Editing a nanobody against a VapC family toxin

The target is a VapC family toxin from the cyanobacterial order Oscillatoriales, part of a type II toxin-antitoxin system.

Its sequence, which may cover just one domain, is: MQALLDTNAFLFWTTNDLKLSSAARNLISNRQNEIFFSIVSAWEIVIKAQISKLSLPDSPEIYIPSRVSYYGFTPLEITMKDVLQIWHLETHHNDPFDRLLIAQAIVNNLPIITADSKFYLYDVTVIW

The binder is a nanobody, which starts as: QVQLVESGGGVVQPGRSLRLSCAASGSISSIKAMGWYRQAPGKQRELVASIFVEDGETNYADSVKGRFTISRDNSKNTMYLQMNSLKPEDTAVYYCYAVARDEENEEGGIFKKYWGQGTQVTVSS

This is the structural model for those sequences.
Amino acid sequence: MQALLDTNAFLFWTTNDLKLSSAARNLISNRQNEIFFSIVSAWEIVIKAQISKLSLPDSPEIYIPSRVSYYGFTPLEITMKDVLQIWHLETHHNDPFDRLLIAQAIVNNLPIITADSKFYLYDVTVIW
Amino acid sequence: QVQLVESGGGVVQPGRSLRLSCAASGSISSIKAMGWYRQAPGKQRELVASIFVEDGETNYADSVKGRFTISRDNSKNTMYLQMNSLKPEDTAVYYCYAVARDEENEEGGIFKKYWGQGTQVTVSS
């Protein structure tokens, strides 16, 4: 099956964090699944590292590409269609990273791997 | 599987009230959230209100905030939408939904929305 990681799910997986649910862990570890990593999440990670809200073992320019490659995640680029889809989202979030990630999930018809209960408010399938 | 049955729709005059009910049955122990969408003729379906099972947190569309109240009776697995001060623009088919685990997925952890069949609310003088 195909699924899109949210930013925290990526970080929990790559740091082997126990906060990652067993269902999410099993899905990501199954090599038959195609797991997408969004450029939106890369952008969020860079910003949080620059403002010292996130500590990584390496700089984001090393950490992100190396883990995406090592785990065989498929990068998901941002398209004009993804951005314009935000126009149709109800205002349940103020976080622009989450809103664009949800828009990508809708446009690409992808389930999203996230612990954030706010995602249930949108017309997306949630895995956790 | 989760099944949802709406009731309480009807025709009312502006300024009056209606109460919608949504009874959930089946695999209800996995329900994480419930809520209401509505769809007016020629428009896209829009979220009206939602409630989270774990902590009871509620969310409302701006257009209904202060007039509508969502609540849930855990003992009957029934969700309610109290609609006060109804306006003609509230005319729509109202759909109950629930977010619950997809029990046909062997890997587990997948949540999806289950939908009721809808109930018509018409507000006209």

The site takes in the target's helical stretches around Ala23 to Leu27 and Ser117 to Leu121, the tail from Tyr122 to Trp128, and loop residues including Met1 and Glu90. Numbering runs sequentially along each chain and follows no antibody scheme. All structures and binding effects here are computed, not measured.

The starting nanobody has no reliably modelled position on the target. Each variant makes one edit to the best design so far and is compared with that design.

The first edit, p.Ala33Leu in CDR1, is predicted to bind far better. The nanobody now settles into a defined pose, with Leu33 resting against the target's Tyr120 and Leu121. Leucine reaches farther than alanine, and covering these greasy side chains plausibly anchors the complex. The edit is carried forward.

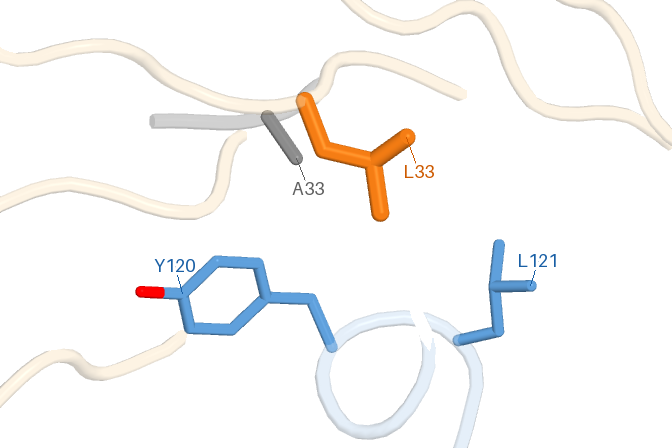
The p.Ala33Leu edit beside the target's Tyr120 and Leu121, with the old side chain gray, the new one orange and target residues blue. Here and below, any dashes link polar atoms that lie close in one sampled model; only those that persist from model to model count as bonds in the text.

With p.Phe111Leu in CDR3, predicted affinity decreases. Like the phenylalanine, leucine touches the target's Tyr120 and forms a backbone hydrogen bond with Val126, and it adds packing on Val126. Elsewhere, though, the binder's Asn59 loses contact with the target's Leu121. An aromatic ring may simply fit Tyr120 better, and Phe111 stays.

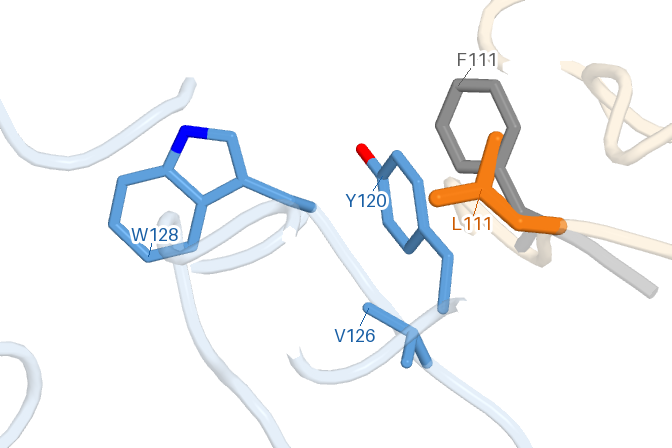
The p.Phe111Leu edit with the target's Tyr120, Val126 and Trp128.

In CDR2, p.Ser50Glu is expected to hurt badly. Serine only grazes the target's Leu121, whereas glutamate leaves the nanobody without a dependable pose. A longer, charged side chain is probably hard to accommodate beside that hydrophobic residue.

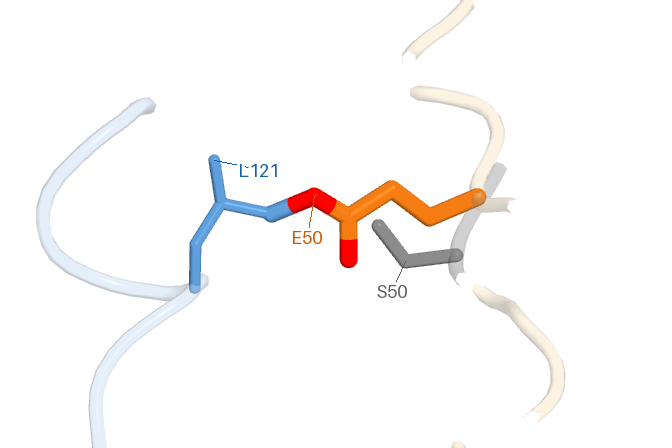
The p.Ser50Glu edit near the target's Leu121.

The CDR1 edit p.Ile28Thr leaves predicted binding about the same. Neither side chain keeps in contact with the target, so the change in polarity has little to act on. Ile28 remains.

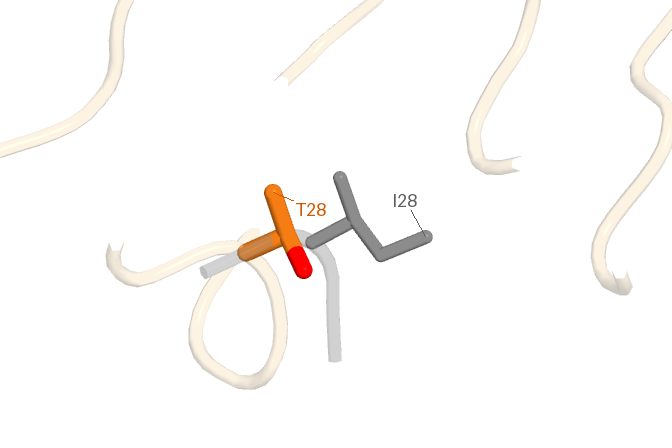
The p.Ile28Thr edit, with no target residue close enough to draw.

The modelled interface improves with p.Glu107Gln in CDR3. Glutamate merely brushes the target's Ala23, while glutamine lies against Met1 and Leu27 and hydrogen bonds to the Ala23 backbone. The two are nearly the same size, but a neutral amide is easier to bury among nonpolar groups and can donate a hydrogen bond, which likely explains the gain. Gln107 joins Leu33 in the best design so far.

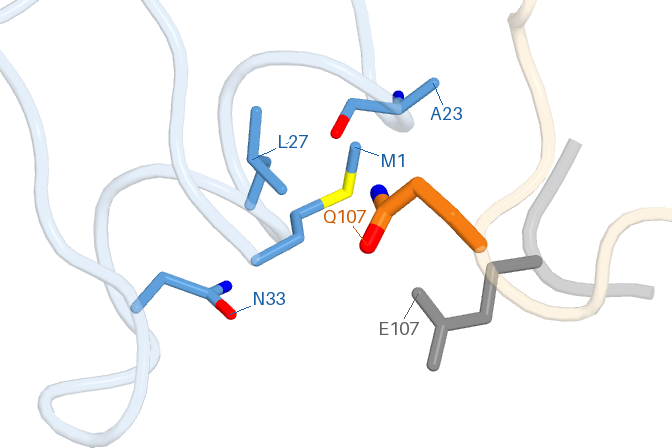
The p.Glu107Gln edit with the target's Met1, Ala23, Leu27 and Asn33.

Two residues along, p.Gly109Ser is predicted to bind much worse. Gly109 makes a backbone hydrogen bond with the target's Trp128, and with serine there the complex no longer has a trustworthy pose. Glycine fits tight spaces and allows unusual backbone angles, and the loop may need either property here.

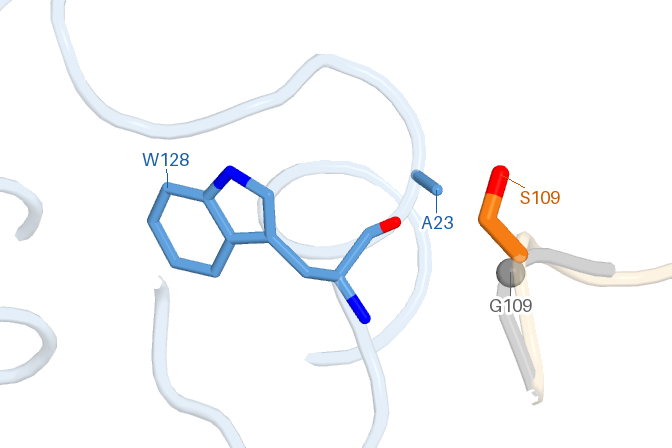
The p.Gly109Ser edit near the target's Ala23 and Trp128.

Predicted affinity decreases sharply with p.Phe52Pro in CDR2. Phenylalanine covers the target's Ser117 and Leu121, but the proline variant cannot be placed with confidence. Proline removes the aromatic surface and constrains the backbone, and either could be responsible.

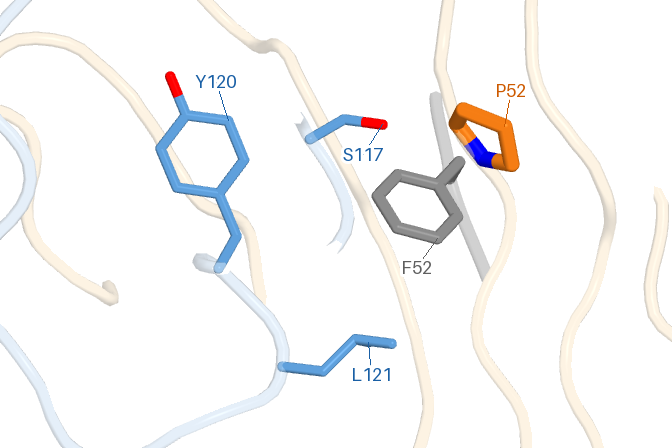
The p.Phe52Pro edit with the target's Ser117, Tyr120 and Leu121.

Back in CDR3, p.Ile110Thr is expected to hurt. Isoleucine nestles against the target's Met1 and Ile127, while threonine only skims Thr125, Val126 and Ile127. The binder's Gln107 and Lys113 also lose their hydrogen bonds to the backbone of the target's Ala23 and Tyr120, respectively. A polar hydroxyl seems a poor match for this oily spot.

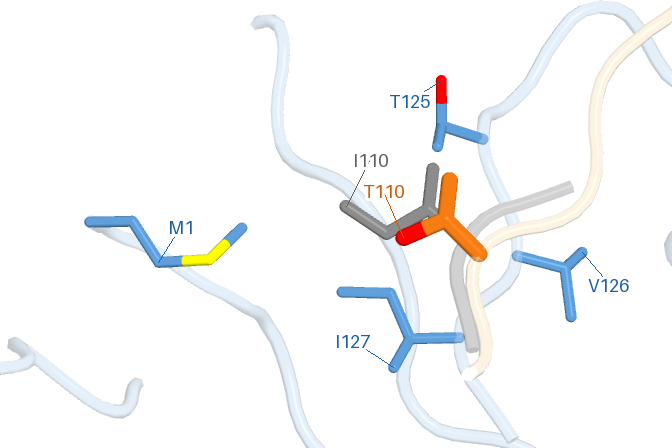
The p.Ile110Thr edit with the target's Met1, Thr125, Val126 and Ile127.

The variant with p.Lys113Arg, also in CDR3, is predicted to bind better. Lysine hydrogen bonds to the target backbone at Tyr120 and Tyr122. Arginine does so at Leu121 and Tyr122, and also lies along Tyr122 and Asp123. Its broad, flat guanidinium group keeps the positive charge while offering more surface, which may be the advantage. In the framework, the binder's Tyr37 gains a hydrogen bond to the target's Glu90 as well. Arg113 is kept, alongside Leu33 and Gln107.

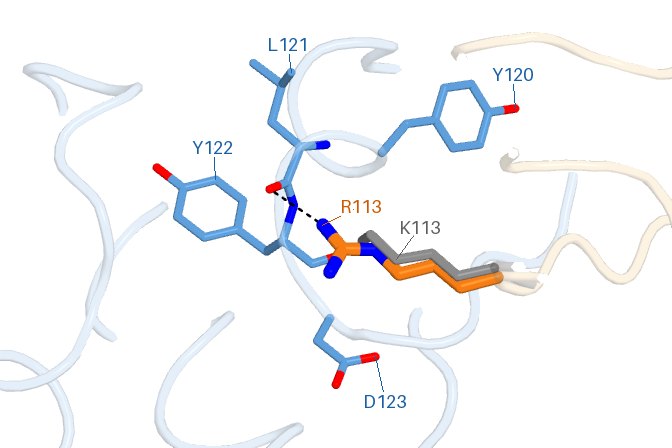
The p.Lys113Arg edit with the target's Tyr120, Leu121, Tyr122 and Asp123.

With p.Ile110Val, the modelled interface is essentially unchanged in quality. Valine trades isoleucine's packing on the target's Met1 and Ile127 for light touches on these residues, Thr125 and Val126. Since the similarly shaped threonine fares worse than isoleucine, staying nonpolar seems to matter more than full reach. Ile110 is retained.

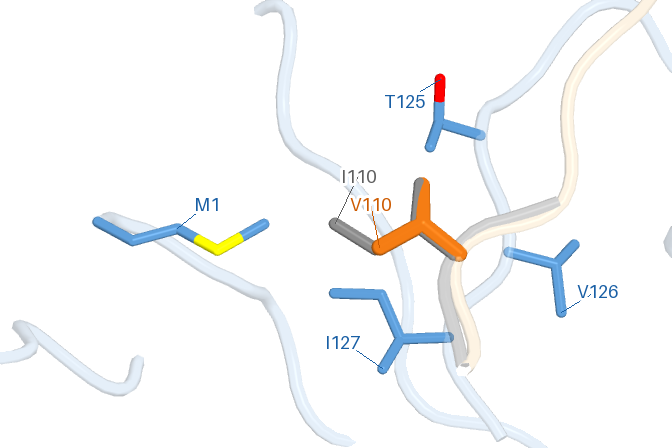
The p.Ile110Val edit with the target's Met1, Thr125, Val126 and Ile127.

The edit p.Gly109Met makes the modelled interface deteriorate greatly. Methionine preserves the backbone bond to the target's Trp128 and adds packing on Ala23, Leu27 and Ile127, but the binder's Gln107 loses its hold on Met1 and Leu27. The new side chain appears to crowd out its neighbor, so its added contacts come at a cost.

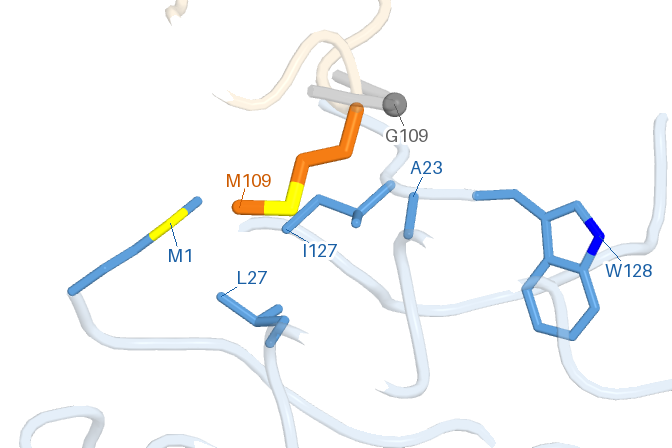
The p.Gly109Met edit with the target's Met1, Ala23, Leu27, Ile127 and Trp128.

Adding a hydroxyl through p.Phe52Tyr gives a variant predicted to bind worse. The ring still sits on the target's Ser117 and Leu121, and tyrosine gains a hydrogen bond to the Ser117 backbone. These contacts do not explain the decline, although pulling the hydroxyl away from water might cost more than the bond returns.

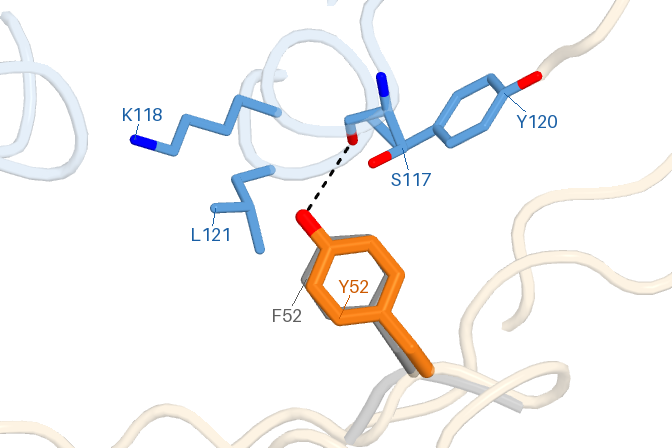
The p.Phe52Tyr edit with the target's Ser117, Lys118, Tyr120 and Leu121.

With p.Gln107Asp, predicted affinity decreases steeply. Glutamine's packing on the target's Met1 and Leu27 disappears, and aspartate finds no lasting contact. It is shorter and restores the negative charge. Taken with the original glutamate, this suggests that the patch prefers a neutral side chain long enough to reach it.

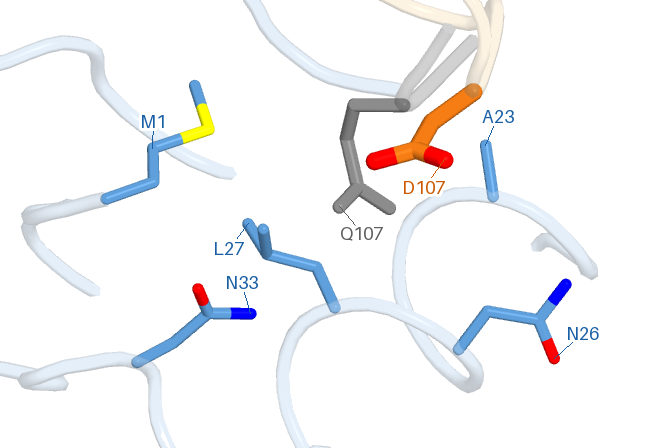
The p.Gln107Asp edit with the target's Met1, Ala23, Asn26, Leu27 and Asn33.

The p.Gly109Leu variant is expected to hurt considerably. Leucine meets the target's Ala23, but the backbone bond to Trp128 is gone. The binder's Ile110 picks up the target's Thr125, while Gln107 again comes off Met1 and Leu27. Serine, methionine and leucine all fare much worse than glycine, which suggests that a side chain of any kind disturbs this part of the loop.

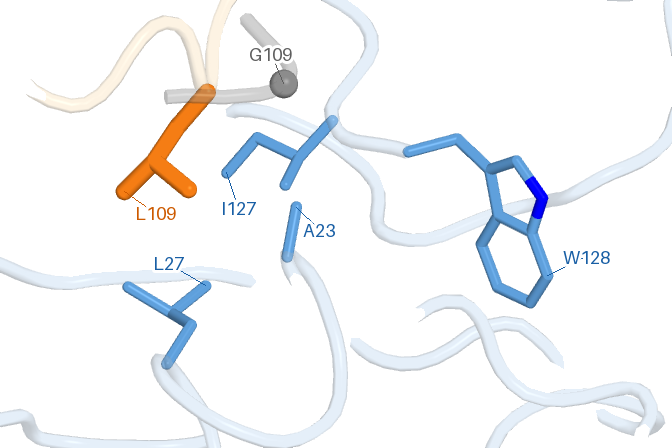
The p.Gly109Leu edit with the target's Ala23, Leu27, Ile127 and Trp128.

Near the start of CDR3, p.Val99Glu is predicted to bind far worse. Valine presses on the target's Tyr120, and with glutamate no convincing pose emerges. The likely problem is a charge placed in the nonpolar cluster around that ring.

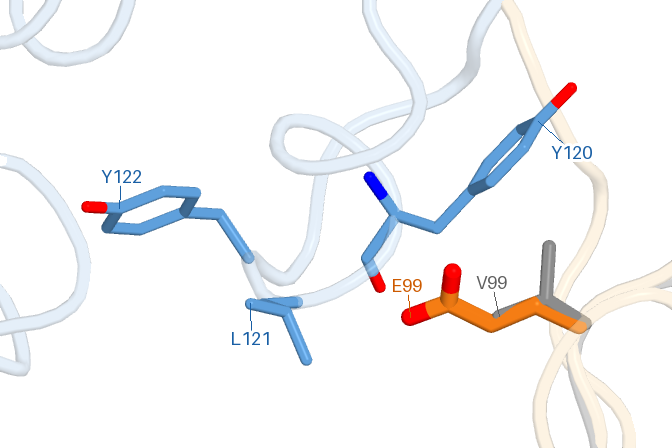
The p.Val99Glu variant laid onto the earlier design's pose, with the target's Tyr120, Leu121 and Tyr122.

The modelled interface deteriorates markedly with p.Glu57Trp in CDR2. Glutamate makes only glancing contact with the target's Lys118, and tryptophan has no consistent partner. Losing an attraction between opposite charges may contribute, but so faint a contact does not account for so large a drop.

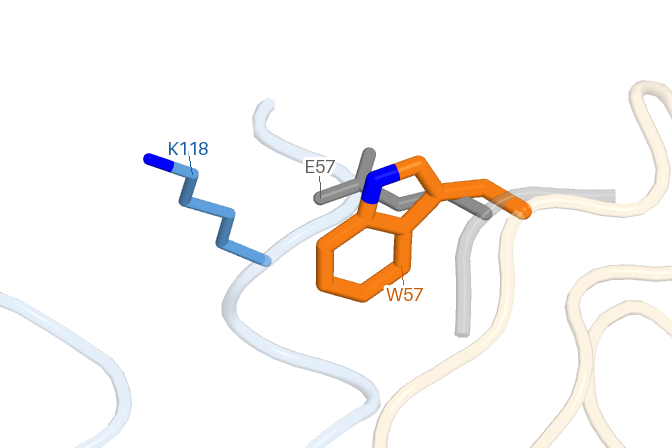
The p.Glu57Trp edit near the target's Lys118.

The best design overall is p.Ala33Leu+p.Glu107Gln+p.Lys113Arg. It is predicted to bind far better than the start and has a confidently modelled interface.

Its sequence is: QVQLVESGGGVVQPGRSLRLSCAASGSISSIKLMGWYRQAPGKQRELVASIFVEDGETNYADSVKGRFTISRDNSKNTMYLQMNSLKPEDTAVYYCYAVARDEENEQGGIFKRYWGQGTQVTVSS

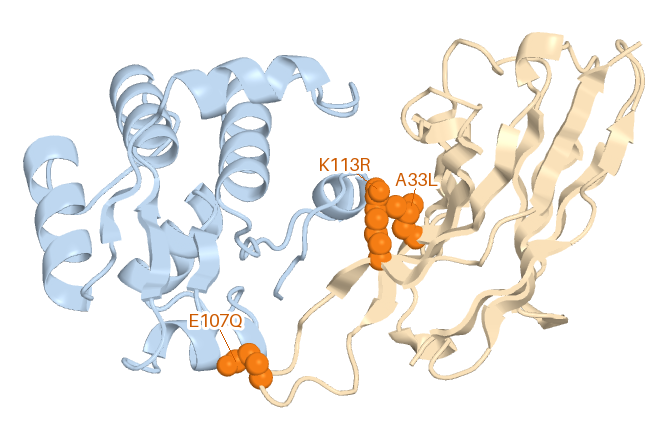
The final complex, with the target pale blue, the binder pale orange and the side chains that differ from the start as orange spheres.

The predictions favor a binder that covers the target's Tyr120 and Leu121 with hydrophobic side chains. On the nanobody, that means leucine at 33, valine at 99 and phenylalanine at 52 and 111, with Lys32 also resting on Tyr120. They favor backbone pairing with the target's tail, from the binder's Gly109 to Trp128 and from Phe111 to Val126, with nonpolar isoleucine or valine at 110 between them. At the edges, they prefer neutral glutamine at 107 against the target's Met1 and Leu27, and arginine at 113 against the backbone of Leu121 and Tyr122, while the framework's Tyr37 bonds to the target's Glu90.

The predictions argue against negative charge at binder positions 50, 99 and 107, replacing Gly109, threonine at 110, leucine at 111, proline or tyrosine at 52, and tryptophan at 57. An extra contact or hydrogen bond is not enough by itself for better predicted binding, especially when a neighboring residue loses its grip.